The target was a cyclase protein from leotiomyceta, and the binder was a minibinder of 65 residues.

Target sequence: MGRTAEDFAKSSHPSGVHHFSAKGIAGRAIFIDWYAWALKNGLSVDGMTNQSVEWAELVQVLEHQNMSPDDFRPGDILIIRFGYIAQYEEMDDSKRDKLNELYKTQKPENIGIRPSEEFLKFLWDKKIAAVGGDSRSFEVWPCQELEWHLHEWLLAGWGMTIGELFDLEALSRIRGVASPPNALAFF
Starting binder sequence: GSSGKVAALLIIKLGPDRPVVLLMMRPDFDPDDPDDVAELEEAVAAIREQLGPDTQIIIQLPRRR

Modelled complex:
């Protein structure tokens, strides 16, 4: 195992609420809501398959959000909503139970970003500290590009943390609608 | 009591508008424990003192199961 994400992206970050910085993780993140963009554009999404999300698509989503890759600063965390949690919660109980049983002994297919040299270069050039998403593997599973396998590059090579199974539904709702300042997270 | 039920605090940029704060609680956070709730309320107050009273905060609690 190589270095941690903090070793590579050494934080010069705003730790604006500093009484949490000594005991937990604090940082700035940029949220890309690919699932909302995909649905708006009429794309079929199935989070329980090996559907690939391309970096070029994520750049288009950033533009839809009035952002660009240039908005990333060193130490930023990249968070992507693929729609896995939304679709998991929409499953009927029988399908959900079958999926949960499969995960006891296997690793079923799931949606995620397709590994690519361009994406890895972006993460390196922007000094991204960590990545995360709402799917089970962040990258598309099983890996379709063994040369660029993200778990090998990020974990073994760079020591970058990969976050999985984030519940991003509340963030997606706030992005699409102006919300009162007192809105609380939902589970 | 507990010295840290906050797992993460992320200032999340969603676009050009003001960021949203995602406040993630540790798996052992108990919403029925007054000390845990007080820690959460203090975190929210500290965030709004630092970033403004209108700061949107999403609290992610551990899933029960």
């Amino acid at each position: 195992m190589g270095r941690t994400a903090e070793d590579f992206a050494k934080s010069s970050h705003p730790s604006g609420v500093h009484h949490f910085s000594a005991k937990g993780i604090a940082g700035r993140a940029i949220f890309i809501d690919w699932y909302a963009w995909a649905l708006k554009n009429g794309l079929s999404v199935d989070g329980m398959t090996n559907q690939s999300v391309e970096w070029a698509e994520l750049v288009q989503v950033l533009e839809h959000q009035n952002m660009s890759p240039d908005d990333f600063r060193p130490g930023d965390i990249l968070i992507i909503r693929f729609g896995y949690i939304a679709q998991y919660e929409e499953m009927d109980d029988s399908k959900r139970d079958k999926l949960n049983e499969l995960y006891k002994t296997q690793k079923p297919e799931n949606i995620g970003i397709r590994p690519s040299e361009e994406f890895l270069k972006f993460l390196w050039d922007k000094k991204i500290a960590a990545v995360g998403g709402d799917s089970r593997s962040f990258e598309v599973w099983p890996c379709q590009e063994l040369e660029w396998h993200l778990h090998e590059w990020l974990l073994a090579g760079w020591g970058m943390t990969i976050g999985e199974l984030f519940d991003l539904e509340a963030l997606s709702r706030i992005r699409g609608v102006a919300s009162p300042p007192n809105a609380l997270a939902f589970f | 009591g507990s010295s840290g039920k906050v797992a993460a605090l992320l200032i999340i940029k969603l676009g050009p508008d003001r960021p949203v704060v995602l406040l993630m609680m540790r798996p052992d956070f108990d919403p029925d424990d007054p000390d845990d709730v007080a820690e959460l309320e203090e975190a929210v107050a500290a965030i709004r003192e630092q970033l403004g009273p209108d700061t949107q905060i999403i609290i992610q609690l551990p899933r029960r199961r």

Every structure and every outcome described here was computed, not measured, so each statement about binding is a prediction drawn from modelled complexes.

The first step made three edits to the binder's first strand: A8P, I12S and L14R. In the starting design, A8 made only slight contact with the target's I25, I12 rested against the target's L171, and L14 lay against F31 and R175 while its backbone hydrogen-bonded to Q65. Swapping in A8P, I12S and L14R together left a much weaker binder by prediction, and the starting design remained the running best. The model did not settle on a reliable placement for this variant, so its new contacts could not be read. One plausible reason is that the edits put a polar and a charged side chain where oily ones had been, with R14 arriving near the target's own R175. The three edits came together, however, and the step could not divide the blame among them.

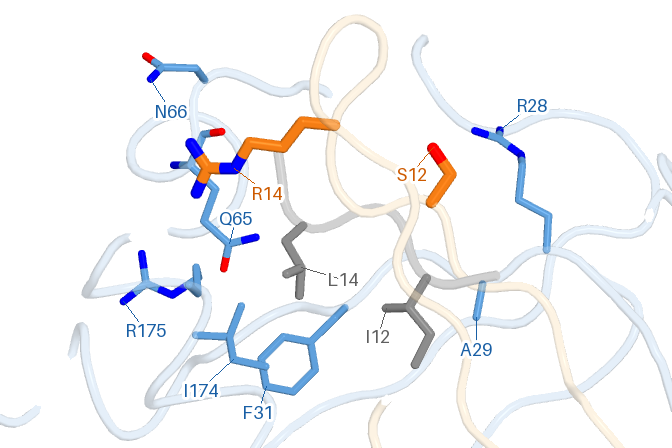
L14R and I12S, with the old side chains in gray, the new ones in orange and target residues including R28, F31 and R175 in blue, the variant being laid onto the earlier design's pose. Each close-up shows one of several predicted models, with close polar atoms joined by dashes; the text follows the consensus of the predictions, so the two can differ.

The second step was a single edit in the same strand, L9F. L9 took part in the strand pairing, its backbone hydrogen-bonded to the backbones of the target's I25 and G27. The L9F variant was built from the running best, and toward the target it was predicted to be neither stronger nor weaker, so it was not carried forward. The backbone hydrogen bonds survived, F9 reached the target's F8 and V17, and the binder's A8 now touched I25 as the complex settled slightly differently. The added aromatic contact apparently brought no net gain, perhaps because the pairing that L9 supplied was already in place.

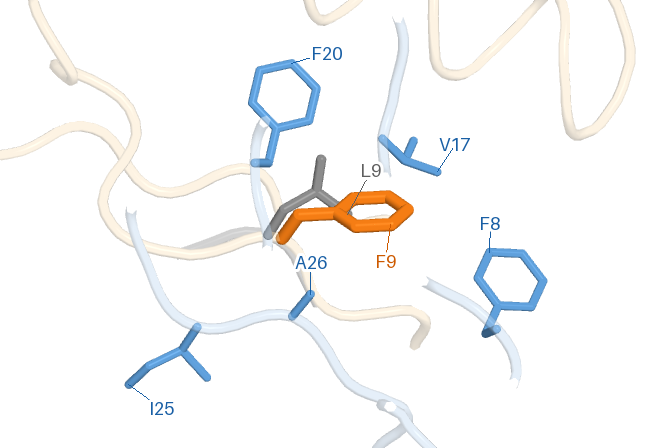
L9F, drawn with the target's F8, V17, F20, I25 and A26.

The third step combined M24W in the second strand, P53A in a loop and I58W in the third strand. M24 sat against the target's F166, P53 had no lasting contact with the target, and I58 was nestled against A170, L171 and I174. Predicted binding to the target after M24W, P53A and I58W was reduced, and the running best stayed as it was. No dependable placement emerged for the variant. Tryptophan is much bulkier than methionine or isoleucine, so crowding at one or both sites may have been the cause, but the step could not say which edit mattered.

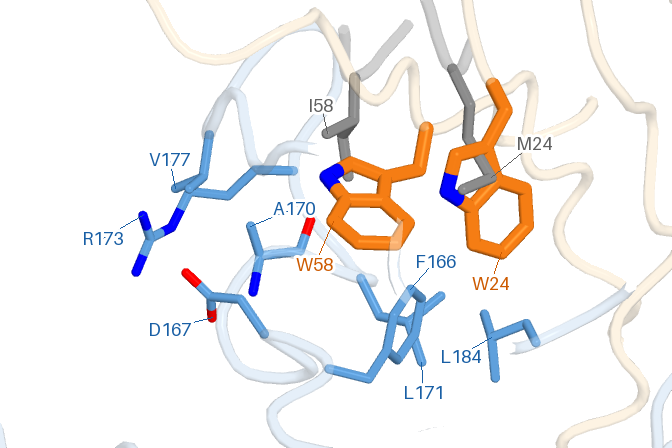
I58W and M24W, drawn with target residues including F166, A170 and L171.

The fourth step turned to the binder's helix with R48Y. R48 had no steady contact with the target. In silico, R48Y was not expected to alter affinity for the target, and the running best was kept. This was despite visible new contacts: the side chain of Y48 hydrogen-bonded to the backbone of the target's N182 and lay against that residue, and in the slightly moved complex the binder's L10 met I79 while Q56 met I174. The contacts do not explain why these additions counted for so little.

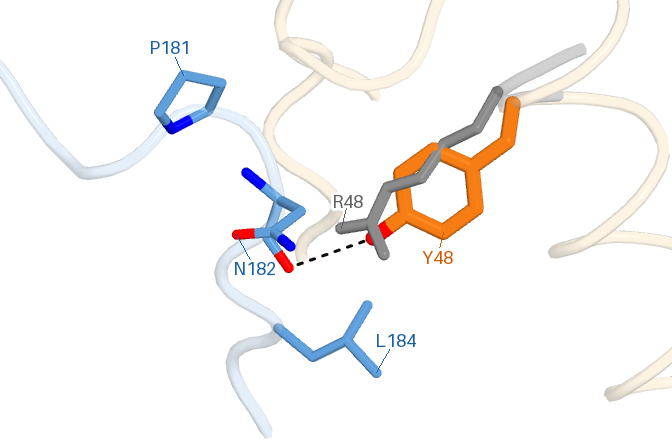
R48Y, drawn with the target's P181, N182 and L184.

The fifth step tried A8P alone. A8 lay in the first strand, between two residues, A7 and L9, whose backbones paired with the target, and its own side chain touched I25 only lightly. Relative to the running best, A8P was predicted to weaken the association with the target, and it was set aside. Again the model gave no placement that could be trusted. Proline has no backbone N–H to offer and restricts the chain, so it probably disturbed the strand at this point. The loss was plain but smaller than that of the first step, where A8P had been joined by I12S and L14R.

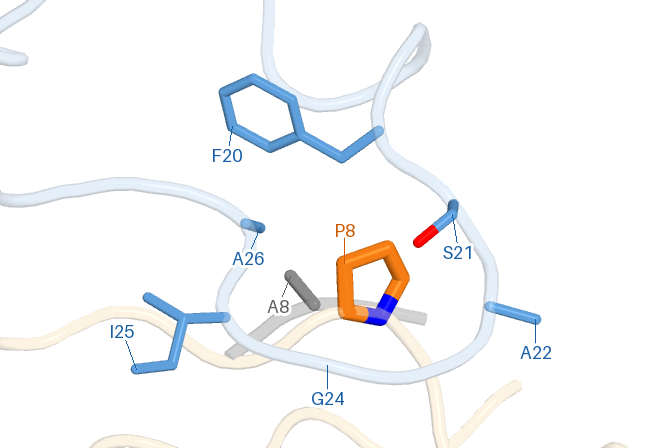
A8P, drawn with target residues including F20, G24, I25 and A26.

The sixth step was R63E, in a loop near the binder's C-terminal end. R63 formed a salt bridge with the target's E89, and the edit reversed its charge. With R63E swapped in, the binder was predicted to bind just like the running best, which therefore stood. E63 kept no steady contact with the target, while the binder's I59 came to rest on F186 after a small shift of the complex. Losing a salt bridge without a predicted penalty suggests that this one contributed little.

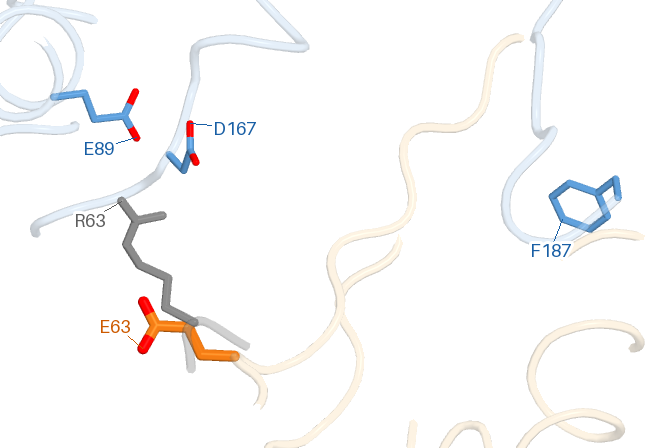
R63E, drawn with the target's E89, D167 and F187.

The seventh step trimmed a side chain in the third strand with I59A. I59 had made no steady contact with the target. The I59A variant was built from the running best, and its predicted binding to the target was neither stronger nor weaker, so the edit was not kept. A59 nevertheless paired backbone to backbone with the target's A185 and touched F186. Elsewhere the binder's I11 and L51 gained contact with F8, and L40 with F186, while V20 lost its contact with I174. The gains and the loss may simply have offset one another.

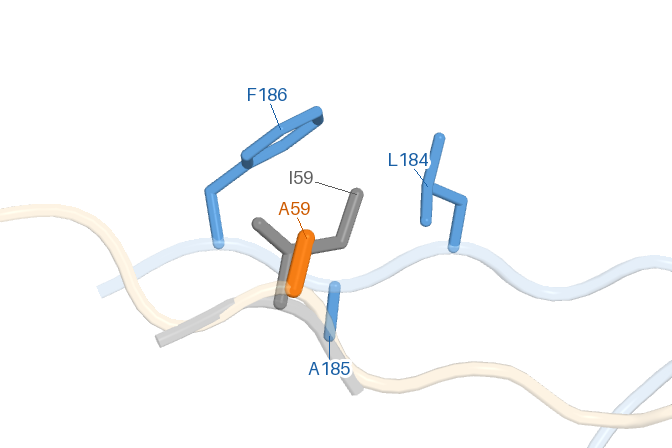
I59A, drawn with the target's L184, A185 and F186.

The eighth step was Q60F, also in the third strand. Q60 lay against the target's D167. Predicted binding to the target after Q60F was reduced, and the running best was retained. No reliable placement was found for F60. An oily ring is a poor partner for a charged aspartate, whereas glutamine is polar, and that mismatch may account for the loss.

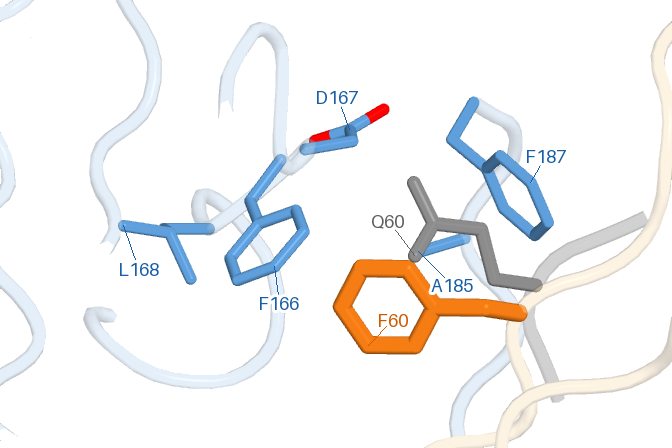
Q60F, drawn with target residues including F166, D167 and L168.

The ninth step returned to the first strand with I12V, a change that removed a single carbon from the side chain. I12 rested against the target's L171. In silico, I12V was expected to raise affinity for the target, and the variant became the running best. V12 held the same contact with L171, and the neighbouring A8 now sat against I25. Valine is still oily and suits a strand, but contacts so similar do little to explain the improvement.

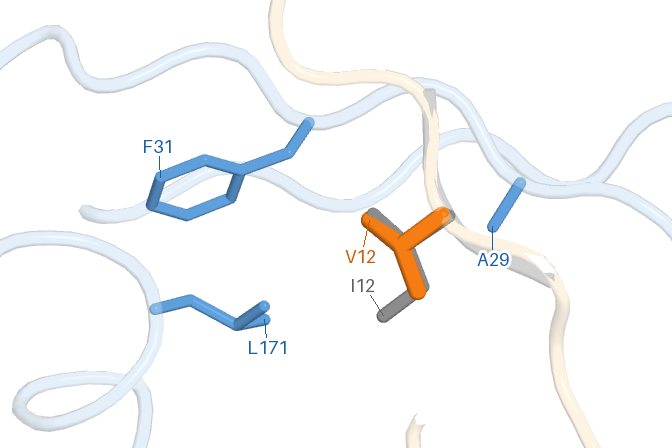
I12V, drawn with the target's A29, F31 and L171.

The tenth step, built on I12V, was A8W. A8 was by then in contact with the target's I25 alone. Relative to the running best, A8W was predicted to strengthen the association with the target, and it was carried forward. W8 kept I25 and added A130, T161, G163 and F166. The complex also shifted: the binder's V6 met F20, L9 met A26 and L10 met I77, while K13 lost its backbone pairing with F31, L14 its backbone hydrogen bond to Q65, and P16 its contact with N66. The broad, largely oily surface of tryptophan probably outweighed those losses.

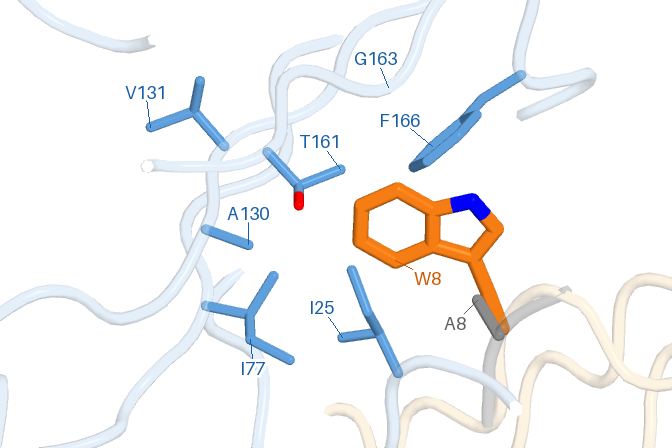
A8W, with the old binder laid onto the new pose, drawn with target residues including I25, A130, T161, G163 and F166.

The eleventh step joined R18W in the second strand, D35E in the helix and Q60Y in the third strand. Neither R18 nor D35 had a steady contact with the target, whereas the side chain of Q60 hydrogen-bonded to the backbone of D167 and lay against that residue. With R18W, D35E and Q60Y swapped in, the binder was predicted to be weaker, and the running best was unchanged. W18 found I174 and P180, E35 touched nothing steadily, and Y60 preserved both of Q60's contacts with D167. The salt bridge between the binder's R63 and E89 disappeared, but R63E had already given it up at no predicted cost. The contacts therefore left the loss unexplained.

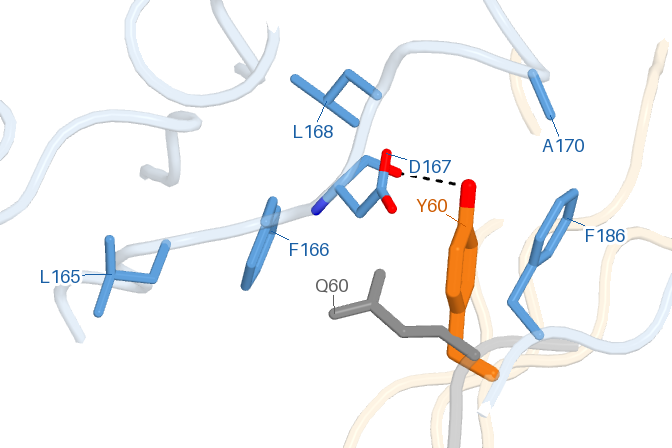
Q60Y, drawn with target residues including L165, F166, D167 and F186.

The twelfth step was I58L, exchanging one oily side chain for another of the same size. I58 was in contact with the target's A170, L171 and I174. The I58L variant was built from the running best, and against the target it was predicted to be no stronger and no weaker, so I58 stayed. L58 met the same three residues, with a small shift in the complex. Equal size and oiliness probably explain the equal result.

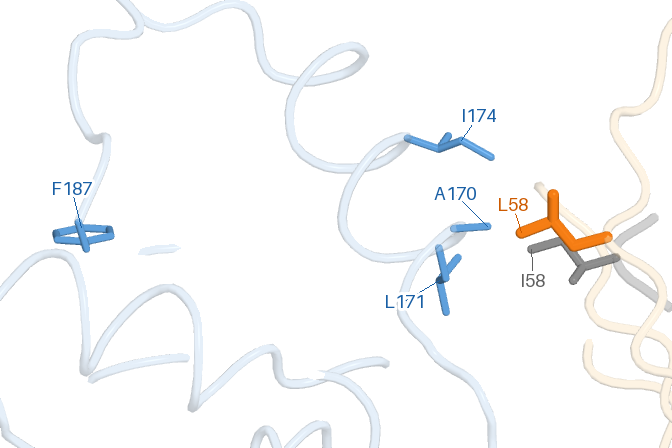
I58L, drawn with the target's A170, L171, I174 and F187.

The thirteenth step made three edits, V6Q, R18S and I58D. V6, in a loop, touched the target's F20; R18 had no steady contact; I58 held A170, L171 and I174. Predicted binding to the target after V6Q, R18S and I58D was greatly reduced, and the running best was kept. Q6 moved to G24 and I25, S18 touched nothing steadily, and D58 retained only faint contact with D167, A170 and L171. A negative charge set among oily residues and close to the target's D167 is a likely contributor, though V6Q and R18S were never separated from it.

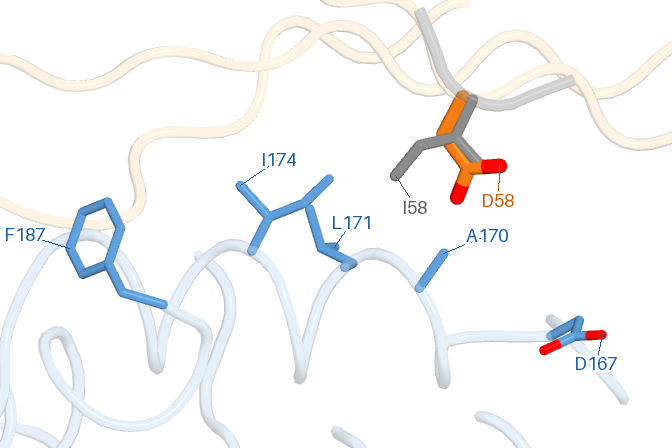
I58D, drawn with the target's D167, A170, L171, I174 and F187.

The fourteenth step brought R18W and D35E back, this time with K13P in the first strand. K13 paired through its backbone with the target's A29 and touched M67, but its positive charge lay near that of R28; R18 and D35 had no steady contacts. In silico, K13P, R18W and D35E together were expected to raise affinity for the target, and the trio entered the running best. P13 rested on R28, W18 on I174, and E35 on nothing. Relief of the repulsion between K13 and R28 may have helped, but the three edits were not tested apart. The result also cast some suspicion on Q60Y in the eleventh step, since R18W and D35E were accepted here without it.

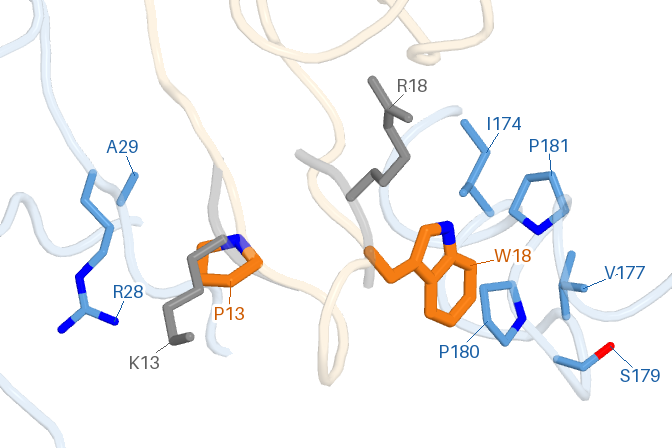
K13P and R18W, drawn with target residues including R28, A29, I174 and P180.

The fifteenth step combined S2E near the start of the chain, E49N in the helix and R63P in the loop. S2 and E49 had no steady contact with the target, while R63 formed salt bridges with E89 and D167. Relative to the running best, S2E, E49N and R63P were not predicted to alter the association with the target, and they were not adopted. None of the new residues made a steady contact. As with R63E, losing the charge pairing at position 63 appeared to cost little.

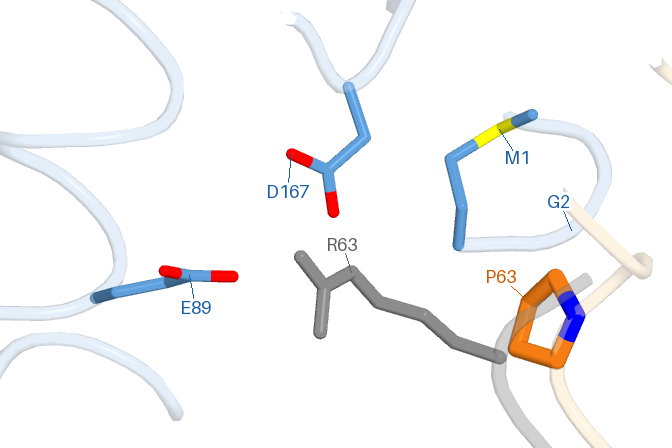
R63P, drawn with the target's M1, G2, E89 and D167.

The overall best was therefore the design from the fourteenth step, carrying A8W, I12V, K13P, R18W and D35E, and it was predicted to bind far better than the starting design.

Final binder sequence: GSSGKVAWLLIVPLGPDWPVVLLMMRPDFDPDDPEDVAELEEAVAAIREQLGPDTQIIIQLPRRR

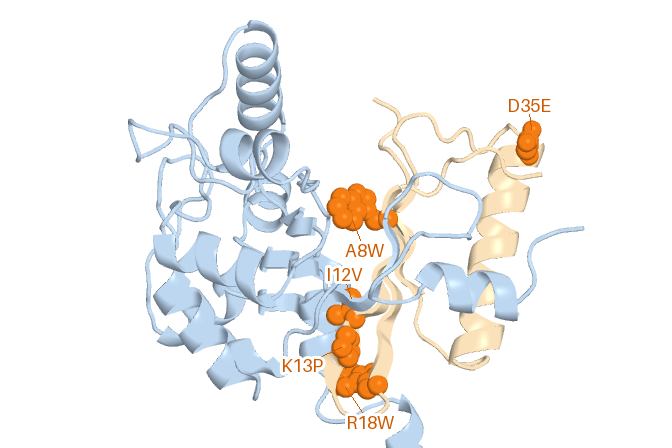
The whole final complex, with the target in pale blue, the binder in pale orange and the side chains that differ from the start as orange spheres.

Taken together, the predictions favored a binder whose first strand pairs with the target's strand through the backbones of A7, L9 and I11, meeting I25, G27 and A29. Position 8 wanted a large aromatic side chain, since W8 spread over I25, A130, T161, G163 and F166, and it did not tolerate proline. Position 12 favored a compact oily residue against L171, with valine ahead of isoleucine. Position 58 needed a medium-sized oily residue facing A170, L171 and I174: isoleucine and leucine served equally, while tryptophan and aspartate appeared only in combinations that lost. Position 60 was best left as glutamine beside D167; phenylalanine alone was worse, and tyrosine fell within a losing set. Proline at 13 and tryptophan at 18 belonged to a winning set, but their separate worth remains unknown. The salt bridges of R63 looked dispensable, and new contacts made by edits at 9, 48 and 59 brought no predicted gain. What to avoid, on this evidence, is proline at position 8, an oily ring against D167 and, more tentatively, charge or excess bulk in the oily patch around L171.